# Tuning an antibody against a resolvase helix-turn-helix domain

A proline sits at the end of a short loop, just where the next helix begins, and offers a small nonpolar surface among polar neighbors. It marks our site on a resolvase HTH domain-containing protein from the Parcubacteria group. Every structure and effect here is computed by comparing predicted interfaces, and none is measured.

Target sequence: MSKLTKVISADLKRQILERVKEGIPISQIAQEHGISNRTIYGWLSKGATAQPTWLEYNRLKRENQALKELVGALTYEKSITQKKN

Starting antibody Fv: VH: DVQLQESGPSLVKPSQTLSLTCSVTGDSVTSGLWSWIRKFPGNRLEYMGYVNVLGSTGYNPSLKSRISITRDTSKNQYYLDLNSVTTEDTATYYCANSDDFYWGQGTLVTVSA VL: DIVLTQSPATLSVTPGNSVSLSCRASQSVNKYLHWYQQKSHESPRLLIKYASTLESGIPSRFRGRGRGTRFRLSINSVETEDFGMYFCQQSKSQPMTFGGGTKLEIK

The predicted pose of the binder on its target:
Amino acid sequence: MSKLTKVISADLKRQILERVKEGIPISQIAQEHGISNRTIYGWLSKGATAQPTWLEYNRLKRENQALKELVGALTYEKSITQKKN
Amino acid sequence: DVQLQESGPSLVKPSQTLSLTCSVTGDSVTSGLWSWIRKFPGNRLEYMGYVNVLGSTGYNPSLKSRISITRDTSKNQYYLDLNSVTTEDTATYYCANSDDFYWGQGTLVTVSA
Amino acid sequence: DIVLTQSPATLSVTPGNSVSLSCRASQSVNKYLHWYQQKSHESPRLLIKYASTLESGIPSRFRGRGRGTRFRLSINSVETEDFGMYFCQQSKSQPMTFGGGTKLEIK
């Protein structure tokens, strides 16, 4: 019985995951090694940390920008009001 | 199926931060390689950087002190922030999925006093 | 960075004739070289991925070949819709890089 199942050594798996971290497209890595995208995503989901802090960082950065713009607008309006007095 | 749409200002003053949003429909920003690419006047293309499935980022060394790429998985969006812009940053900015070769339509950003 | 050098910079052709565009890499990119067409005011359109794989919906008159450092895009019997810019792009290593482009124009 011949089944085209690839046996992936722990060392090869580690090398593949390092290339994902280096910004190589998963579809490209999958093609290079004759494995499915699902296999690589499966490996990542077991050790992956889709970090909530990443989302919080992005949200806080955008909120900070919005607050800086609001402070600038309010400061300007206050300056104009004081001059008219 | 899959659509990417850039949004943000078309005019930015020198020294300000250029901020763009890529809205994705038909696919999830939680998977794949999500890139920002720009095209200068004169048809030169530059790969700016990415955010990937791990939430990890990588930036072109020519930009690394000025660039930030982030994502918001609840909105299915990812973002470009480019600090301290000059007129040399005038370009058409594209978001793209570099795993599956999807591109947005591009947005022209002009940096001018 | 891997530098991609495209030649010629401009290629003039009469519709119906065939052309070949060149992309040379400063170091091996194996087969991880892709070809795009870009017309004015449009986003890049993928033609060929992984050196030789024709993208779905692209006419079979487009063909890619090459591996390592030397790549070519051929257009058999150029049609008027084919005029525009052509770029190669490597995905072997970050940062990904693009060639300077070849302008295909009517002779």

HC and LC mark the antibody's heavy and light chains, each numbered sequentially, and residues without either label belong to the target. At the start, HC loops lie against Gly23, Pro25, Ser27 and Tyr41, while LC loops reach Gln28, Gln31 and Glu32. Each candidate is built from, and compared with, the best design so far: the parent sequence.

Candidate 1. Following HC S98D + LC S91T, predicted affinity increases over the starting design. LC Thr91, in CDR-L3, keeps the hydroxyl of serine and the hydrogen bonds to Gln28, while HC Asp98, in CDR-H3, only grazes Pro25, as serine does. These unchanged contacts don't explain the gain. Both substitutions enter the parent sequence.

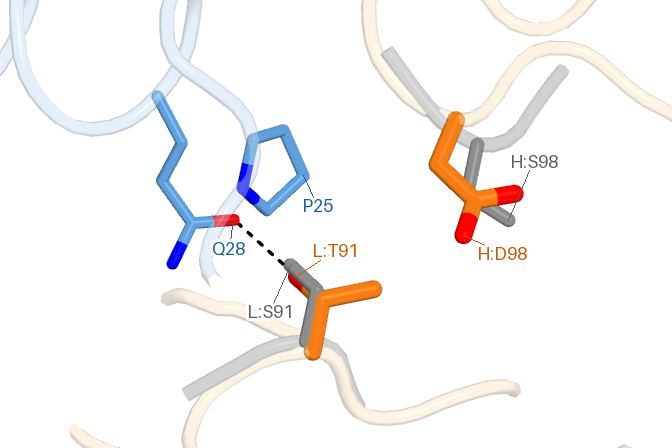
LC S91T and HC S98D beside Pro25 and Gln28, with old side chains gray, new ones orange and target residues blue. Only one of the repeated predictions is pictured each time, with dashes for its possible hydrogen bonds; the description keeps to bonds found in a majority of the models.

Candidate 2. The HC V53I + HC L54F + HC D98N + LC T91G variant is predicted to bind less tightly than the parent sequence. The larger CDR-H2 side chains reach further, both to Leu44 and HC Phe54 also to Lys21. But LC Gly91 keeps only its backbone hydrogen bond to Gln28, and HC Gly32 loses its bond to Tyr41. The extra nonpolar contact may not repay those losses.

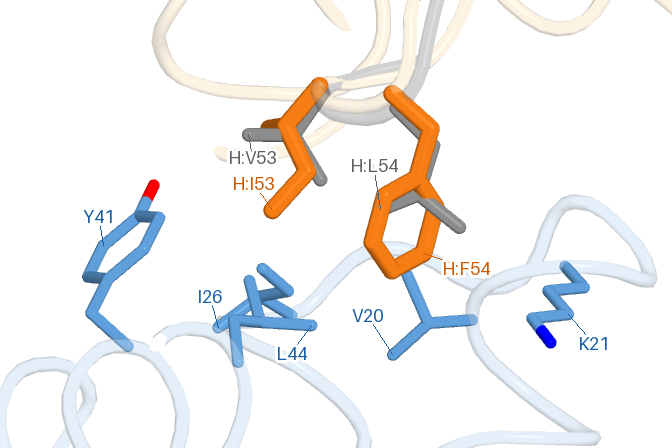
HC L54F and HC V53I with Val20, Lys21, Ile26, Tyr41 and Leu44.

Candidate 3. After HC D98I + LC M96L, the antibody is expected to bind more weakly. HC Ile98 settles against Pro25, which aspartate only brushes. LC Leu96, however, loses methionine's light touch on Gly23 and Pro25, perhaps because its branched side chain has less reach.

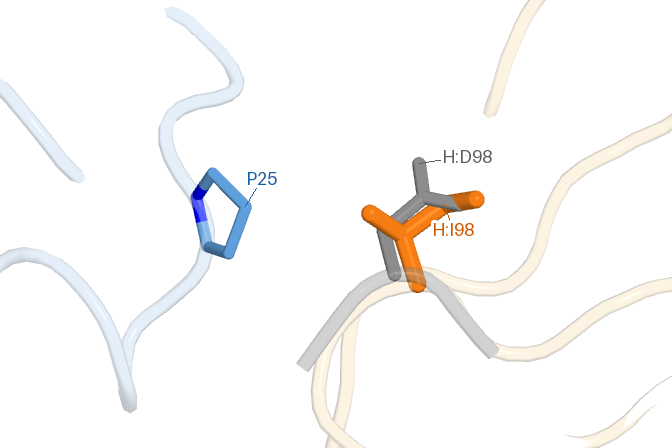
HC D98I next to Pro25.

Candidate 4. The HC L33I + LC Y32R variant is a drop, predicted to bind far worse. In the parent sequence, HC Leu33 covers Gly23 and Pro25, and LC Tyr32 lies against Gln28 and hydrogen-bonds to Glu32. Arginine might seem a natural partner for that glutamate, but no reliable complex emerges, so the new contacts are unknown.

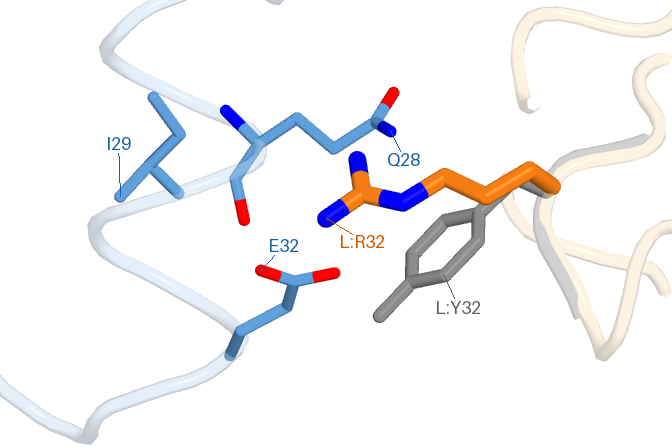
LC Y32R near Gln28, Ile29 and Glu32.

Candidate 5. The antibody receives HC L54E + HC D98S + HC D99R + LC T91S, and computed binding is severely impaired, with no dependable pose. HC Asp99 normally hydrogen-bonds to the Ser27 side chain and the backbone of Ile26 and Ser27. Exposed amides at the start of a helix welcome a carboxylate, so arginine is probably a poor match. HC Glu54 also puts a charge where leucine meets Val20.

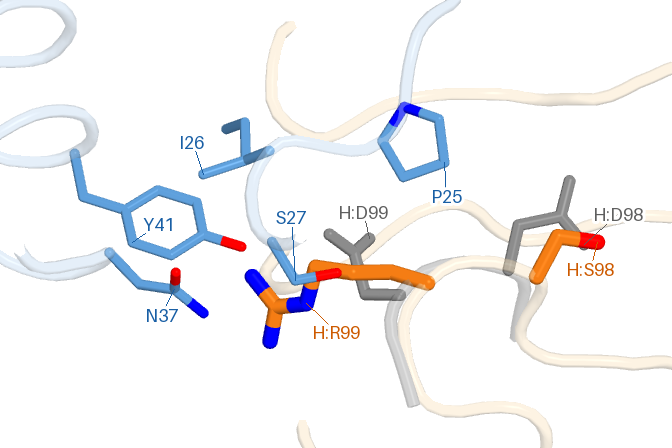
HC D99R and HC D98S near Pro25, Ile26, Ser27 and Tyr41.

Candidate 6. With HC D99E + LC Y50L, predicted affinity is roughly maintained. The pose shifts, yet HC Glu99 still bonds to Ser27 and the Ile26 backbone, suggesting that a longer acid can serve. LC Leu50 only skims Gln31, where tyrosine rests against both Gln28 and Gln31. HC Leu54 gains Leu44 as HC Val53 loses Ile26. The parent sequence stays.

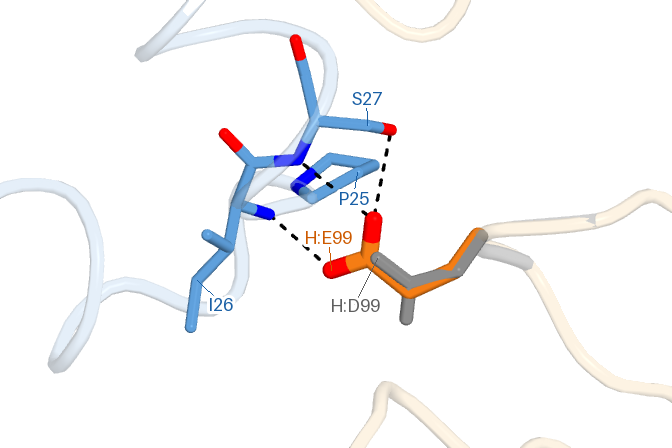
HC D99E with Pro25, Ile26 and Ser27.

Candidate 7. The HC D99G + LC Y32Q + LC K92N + LC Q94Y variant is expected to bind far less tightly. Glycine removes the carboxylate at the start of the helix, and LC Gln94, which hydrogen-bonds to the Gly23 backbone, becomes a bulky ring. Either could matter, but the placement is too uncertain to tell.

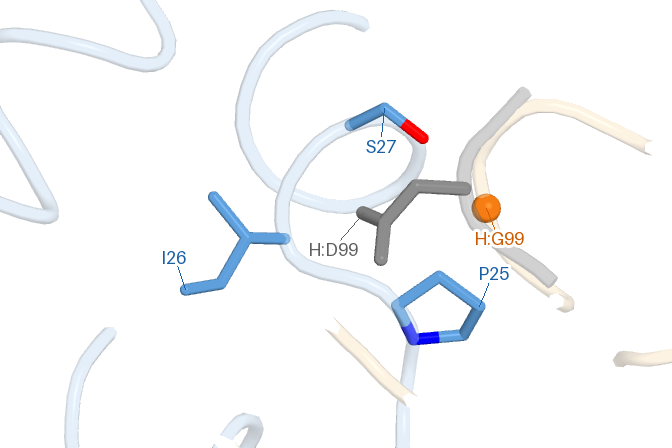
HC D99G near Pro25, Ile26 and Ser27.

Candidate 8. Following HC S31W + HC D98N + LC Y32K + LC Q94H, modelled binding is much weaker, without a convincing complex. HC Asp99 remains, so it is apparently not enough on its own. Tryptophan may crowd Tyr41, which HC Ser31 touches, and the LC partners of Glu32 and Gly23 both change.

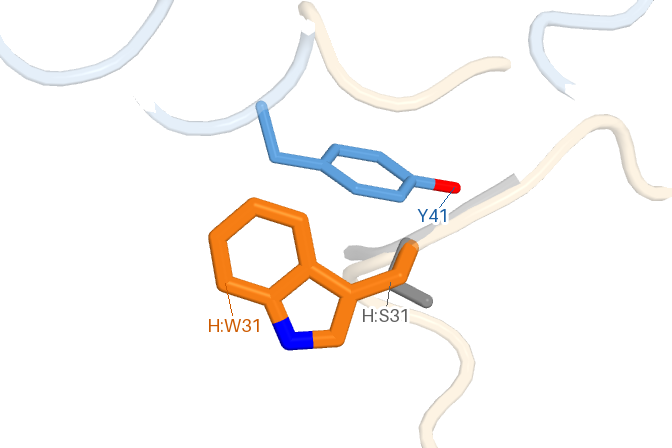
HC S31W near Tyr41.

Candidate 9. The HC S31R + LC Y32N + LC E55Q + LC K92T variant is a keeper, predicted to bind better. HC Arg31 stays against Tyr41, and LC Asn32 preserves the Gln28 contact and the Glu32 hydrogen bond with a compact amide. LC position 55 remains off the interface, LC Thr92 grazes Ile24 and Gln28 as lysine does, and HC Leu54 loses Val20. The contacts reveal no clear source for the gain, and all four substitutions join the parent sequence.

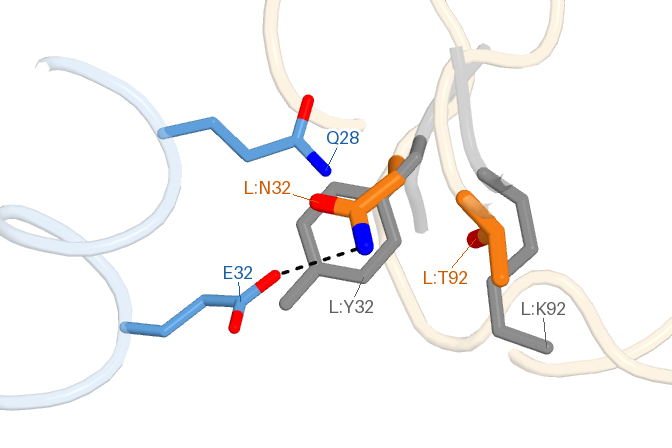
LC Y32N and LC K92T with Gln28 and Glu32.

Candidate 10. The substitutions are HC R31G + HC N52V + HC D99I + LC Y50W, and the predicted result is a major impairment. No trustworthy pose appears. Valine and isoleucine side chains cannot hydrogen-bond, which plausibly costs both the HC Asn52 link to the Val20 backbone and the HC Asp99 links to Ile26 and Ser27.

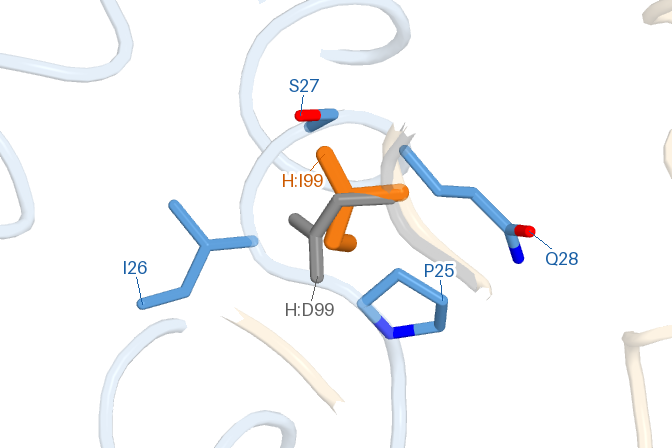
HC D99I near Pro25, Ile26, Ser27 and Gln28.

Candidate 11. Predicted affinity following HC D99T + LC N32F + LC Y50Q + LC M96I falls sharply, and the docking is unresolved. Threonine is polar but lacks the charge of HC Asp99, while phenylalanine has no donor to replace the LC Asn32 bond to Glu32. Contacts with Gln31 and Pro25 are also at risk.

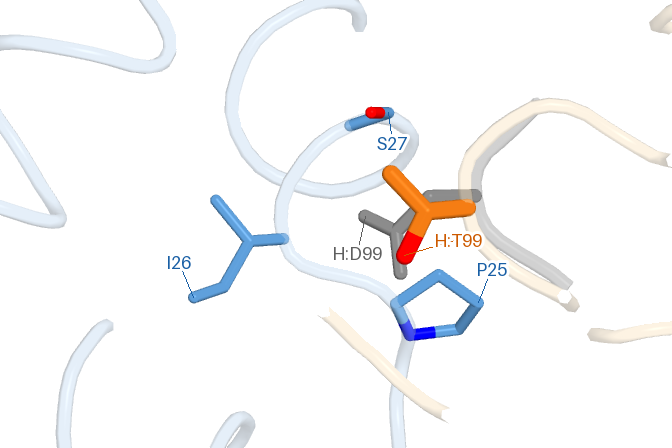
HC D99T near Pro25, Ile26 and Ser27.

Candidate 12. The HC G32F + HC L33Y + LC N32G + LC T91S variant is predicted to bind much less tightly. HC Gly32 bonds to Tyr41 through its backbone, and HC Leu33 lies against the target loop. Two aromatic rings could overfill this stretch of CDR-H1, though no credible pose confirms it, and LC Gly32 also gives up the amide facing Glu32.

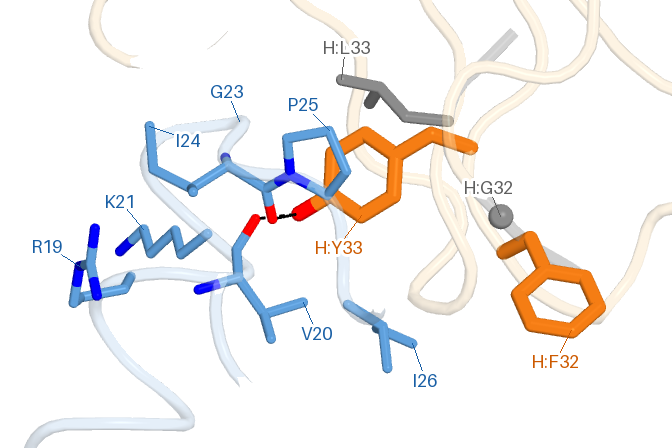
HC L33Y and HC G32F near Val20, Gly23, Pro25 and Ile26.

Candidate 13. After HC L33Q + HC Y50T + HC D98P + LC N32D, expected binding is far weaker, with no settled complex. HC Leu33 and HC Tyr50, both lying against Gly23, become more polar or smaller. LC Asp32 may repel Glu32, and proline may distort CDR-H3 beside HC Asp99.

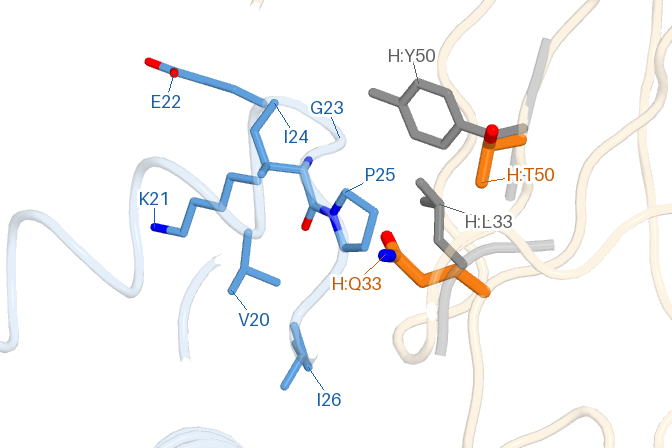
HC L33Q and HC Y50T near Gly23, Ile24 and Pro25.

Candidate 14. The HC Y50W + HC D99N variant is a drop, with far worse computed binding. HC Trp50 adds Glu22 to its Gly23 contact. HC Asn99 loses the Pro25 contact and the Ile26 bond, holds Ser27 only through its own backbone, and bonds to Tyr41. LC Tyr50 gains a bond to the Gln28 backbone, but HC Val53 leaves Ile26 and Tyr41, and LC Gln94 no longer rests against Gly23. Asparagine is shaped like aspartate, so the missing charge is a likely factor, although tryptophan may contribute.

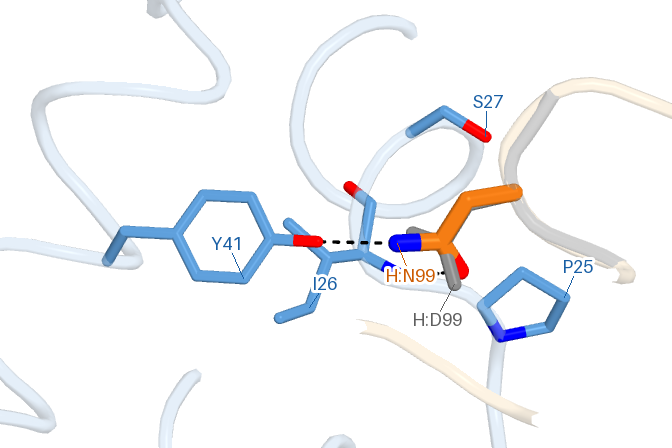
HC D99N with Pro25, Ile26, Ser27 and Tyr41.

Candidate 15. The antibody takes HC L33H + LC Q94D, and a large loss of binding is predicted, with no firm placement. Both original residues meet Gly23. Histidine probably suits that loop less well than leucine, and aspartate cannot donate a hydrogen bond to a backbone carbonyl as glutamine can.

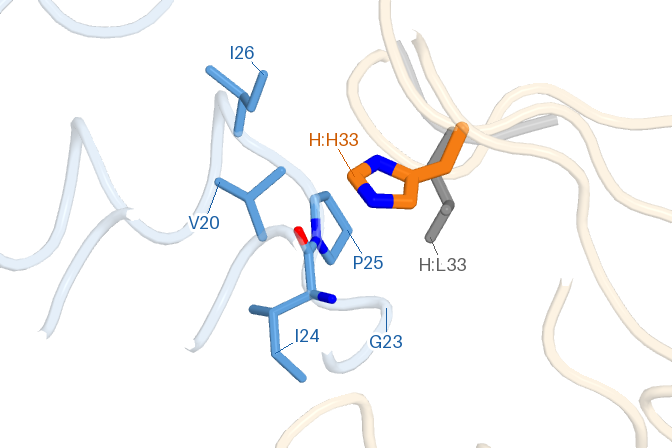
HC L33H near Val20, Gly23, Ile24 and Pro25.

Candidate 16. With HC N52Y + HC D99N + LC N32Y + LC T92V, modelled affinity decreases steeply and the pose is indeterminate. LC Tyr32 is tolerated in earlier designs, so suspicion falls more on the lost HC Asp99 charge and on the ring replacing HC Asn52 at the Val20 backbone.

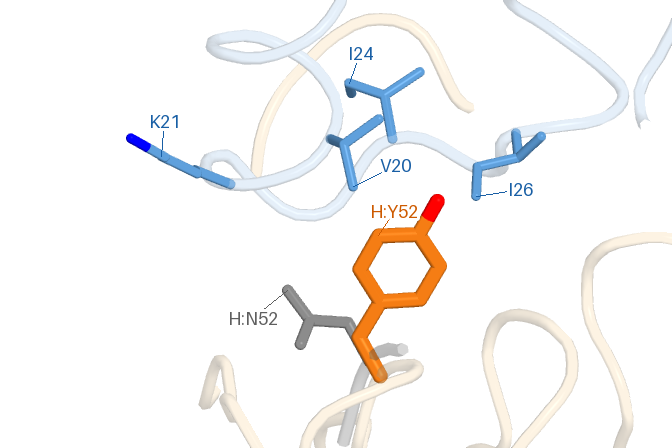
HC N52Y near Val20, Lys21, Ile24 and Ile26.

Candidate 17. The HC D98T + HC D99A + HC D100E + LC Y50W variant is expected to bind far less tightly, and it yields no reliable structure. An acid remains at HC position 100, where aspartate only brushes Ser27, but it seemingly cannot stand in for HC Asp99. The larger ring facing Gln28 and Gln31 may also cost something.

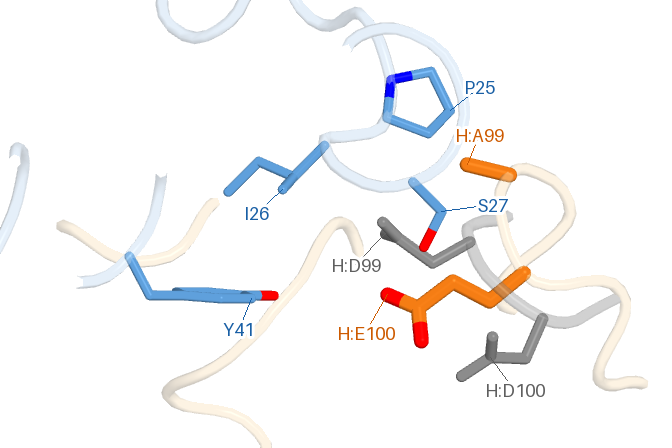
HC D99A and HC D100E near Pro25, Ile26, Ser27 and Tyr41.

Candidate 18. Following HC V53S + HC D99I, predicted binding is much weaker, with no clear pose. Serine shrinks the side chain nestled among Ile26, Tyr41 and Leu44, while isoleucine removes the carboxylate. The likely problem is a polar group at a nonpolar patch, paired with the reverse.

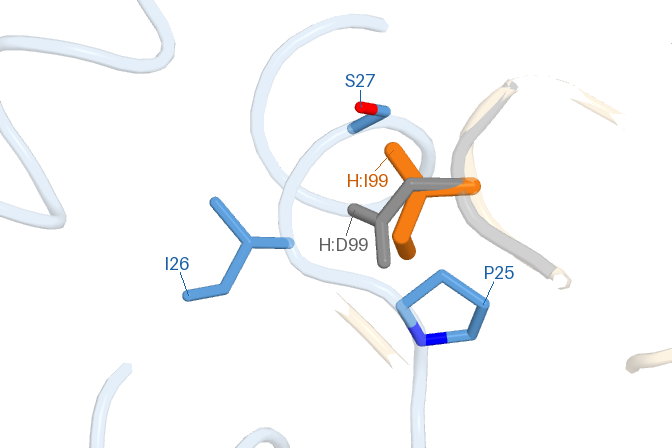
HC D99I near Pro25, Ile26 and Ser27.

The best design is candidate 9, carrying HC S31R + HC S98D + LC Y32N + LC E55Q + LC S91T + LC K92T. It is predicted to bind far better than the starting antibody, with moderate confidence in the interface.

Final sequence: VH: DVQLQESGPSLVKPSQTLSLTCSVTGDSVTRGLWSWIRKFPGNRLEYMGYVNVLGSTGYNPSLKSRISITRDTSKNQYYLDLNSVTTEDTATYYCANDDDFYWGQGTLVTVSA VL: DIVLTQSPATLSVTPGNSVSLSCRASQSVNKNLHWYQQKSHESPRLLIKYASTLQSGIPSRFRGRGRGTRFRLSINSVETEDFGMYFCQQTTSQPMTFGGGTKLEIK

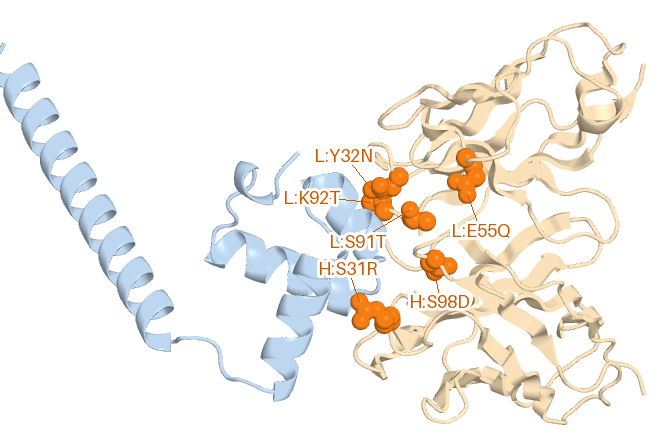
The final complex, with the target pale blue, the antibody pale orange and side chains that differ from the start as orange spheres.

What does this target want? No substitution is tested alone, so the lessons are inferences. The predictions most consistently favor an acid at HC position 99, facing Ile26 and Ser27. Around it, they favor HC Leu33, HC Tyr50, LC Gln94 and LC Met96 against the Gly23 to Pro25 loop, and a nonpolar HC Val53 among Ile26, Tyr41 and Leu44. HC Gly32 and HC Asn52 supply hydrogen bonds to Tyr41 and Val20, with HC Arg31 resting against Tyr41.

Along the helix, the predictions favor a small hydroxyl at LC position 91 for Gln28, a neutral donor such as LC Asn32 for Glu32, and LC Tyr50 beside Gln31. They disfavor neutral or positive residues at HC position 99, replacing HC Leu33, adding rings at HC positions 32 and 52, and giving up hydrogen bonds for extra bulk.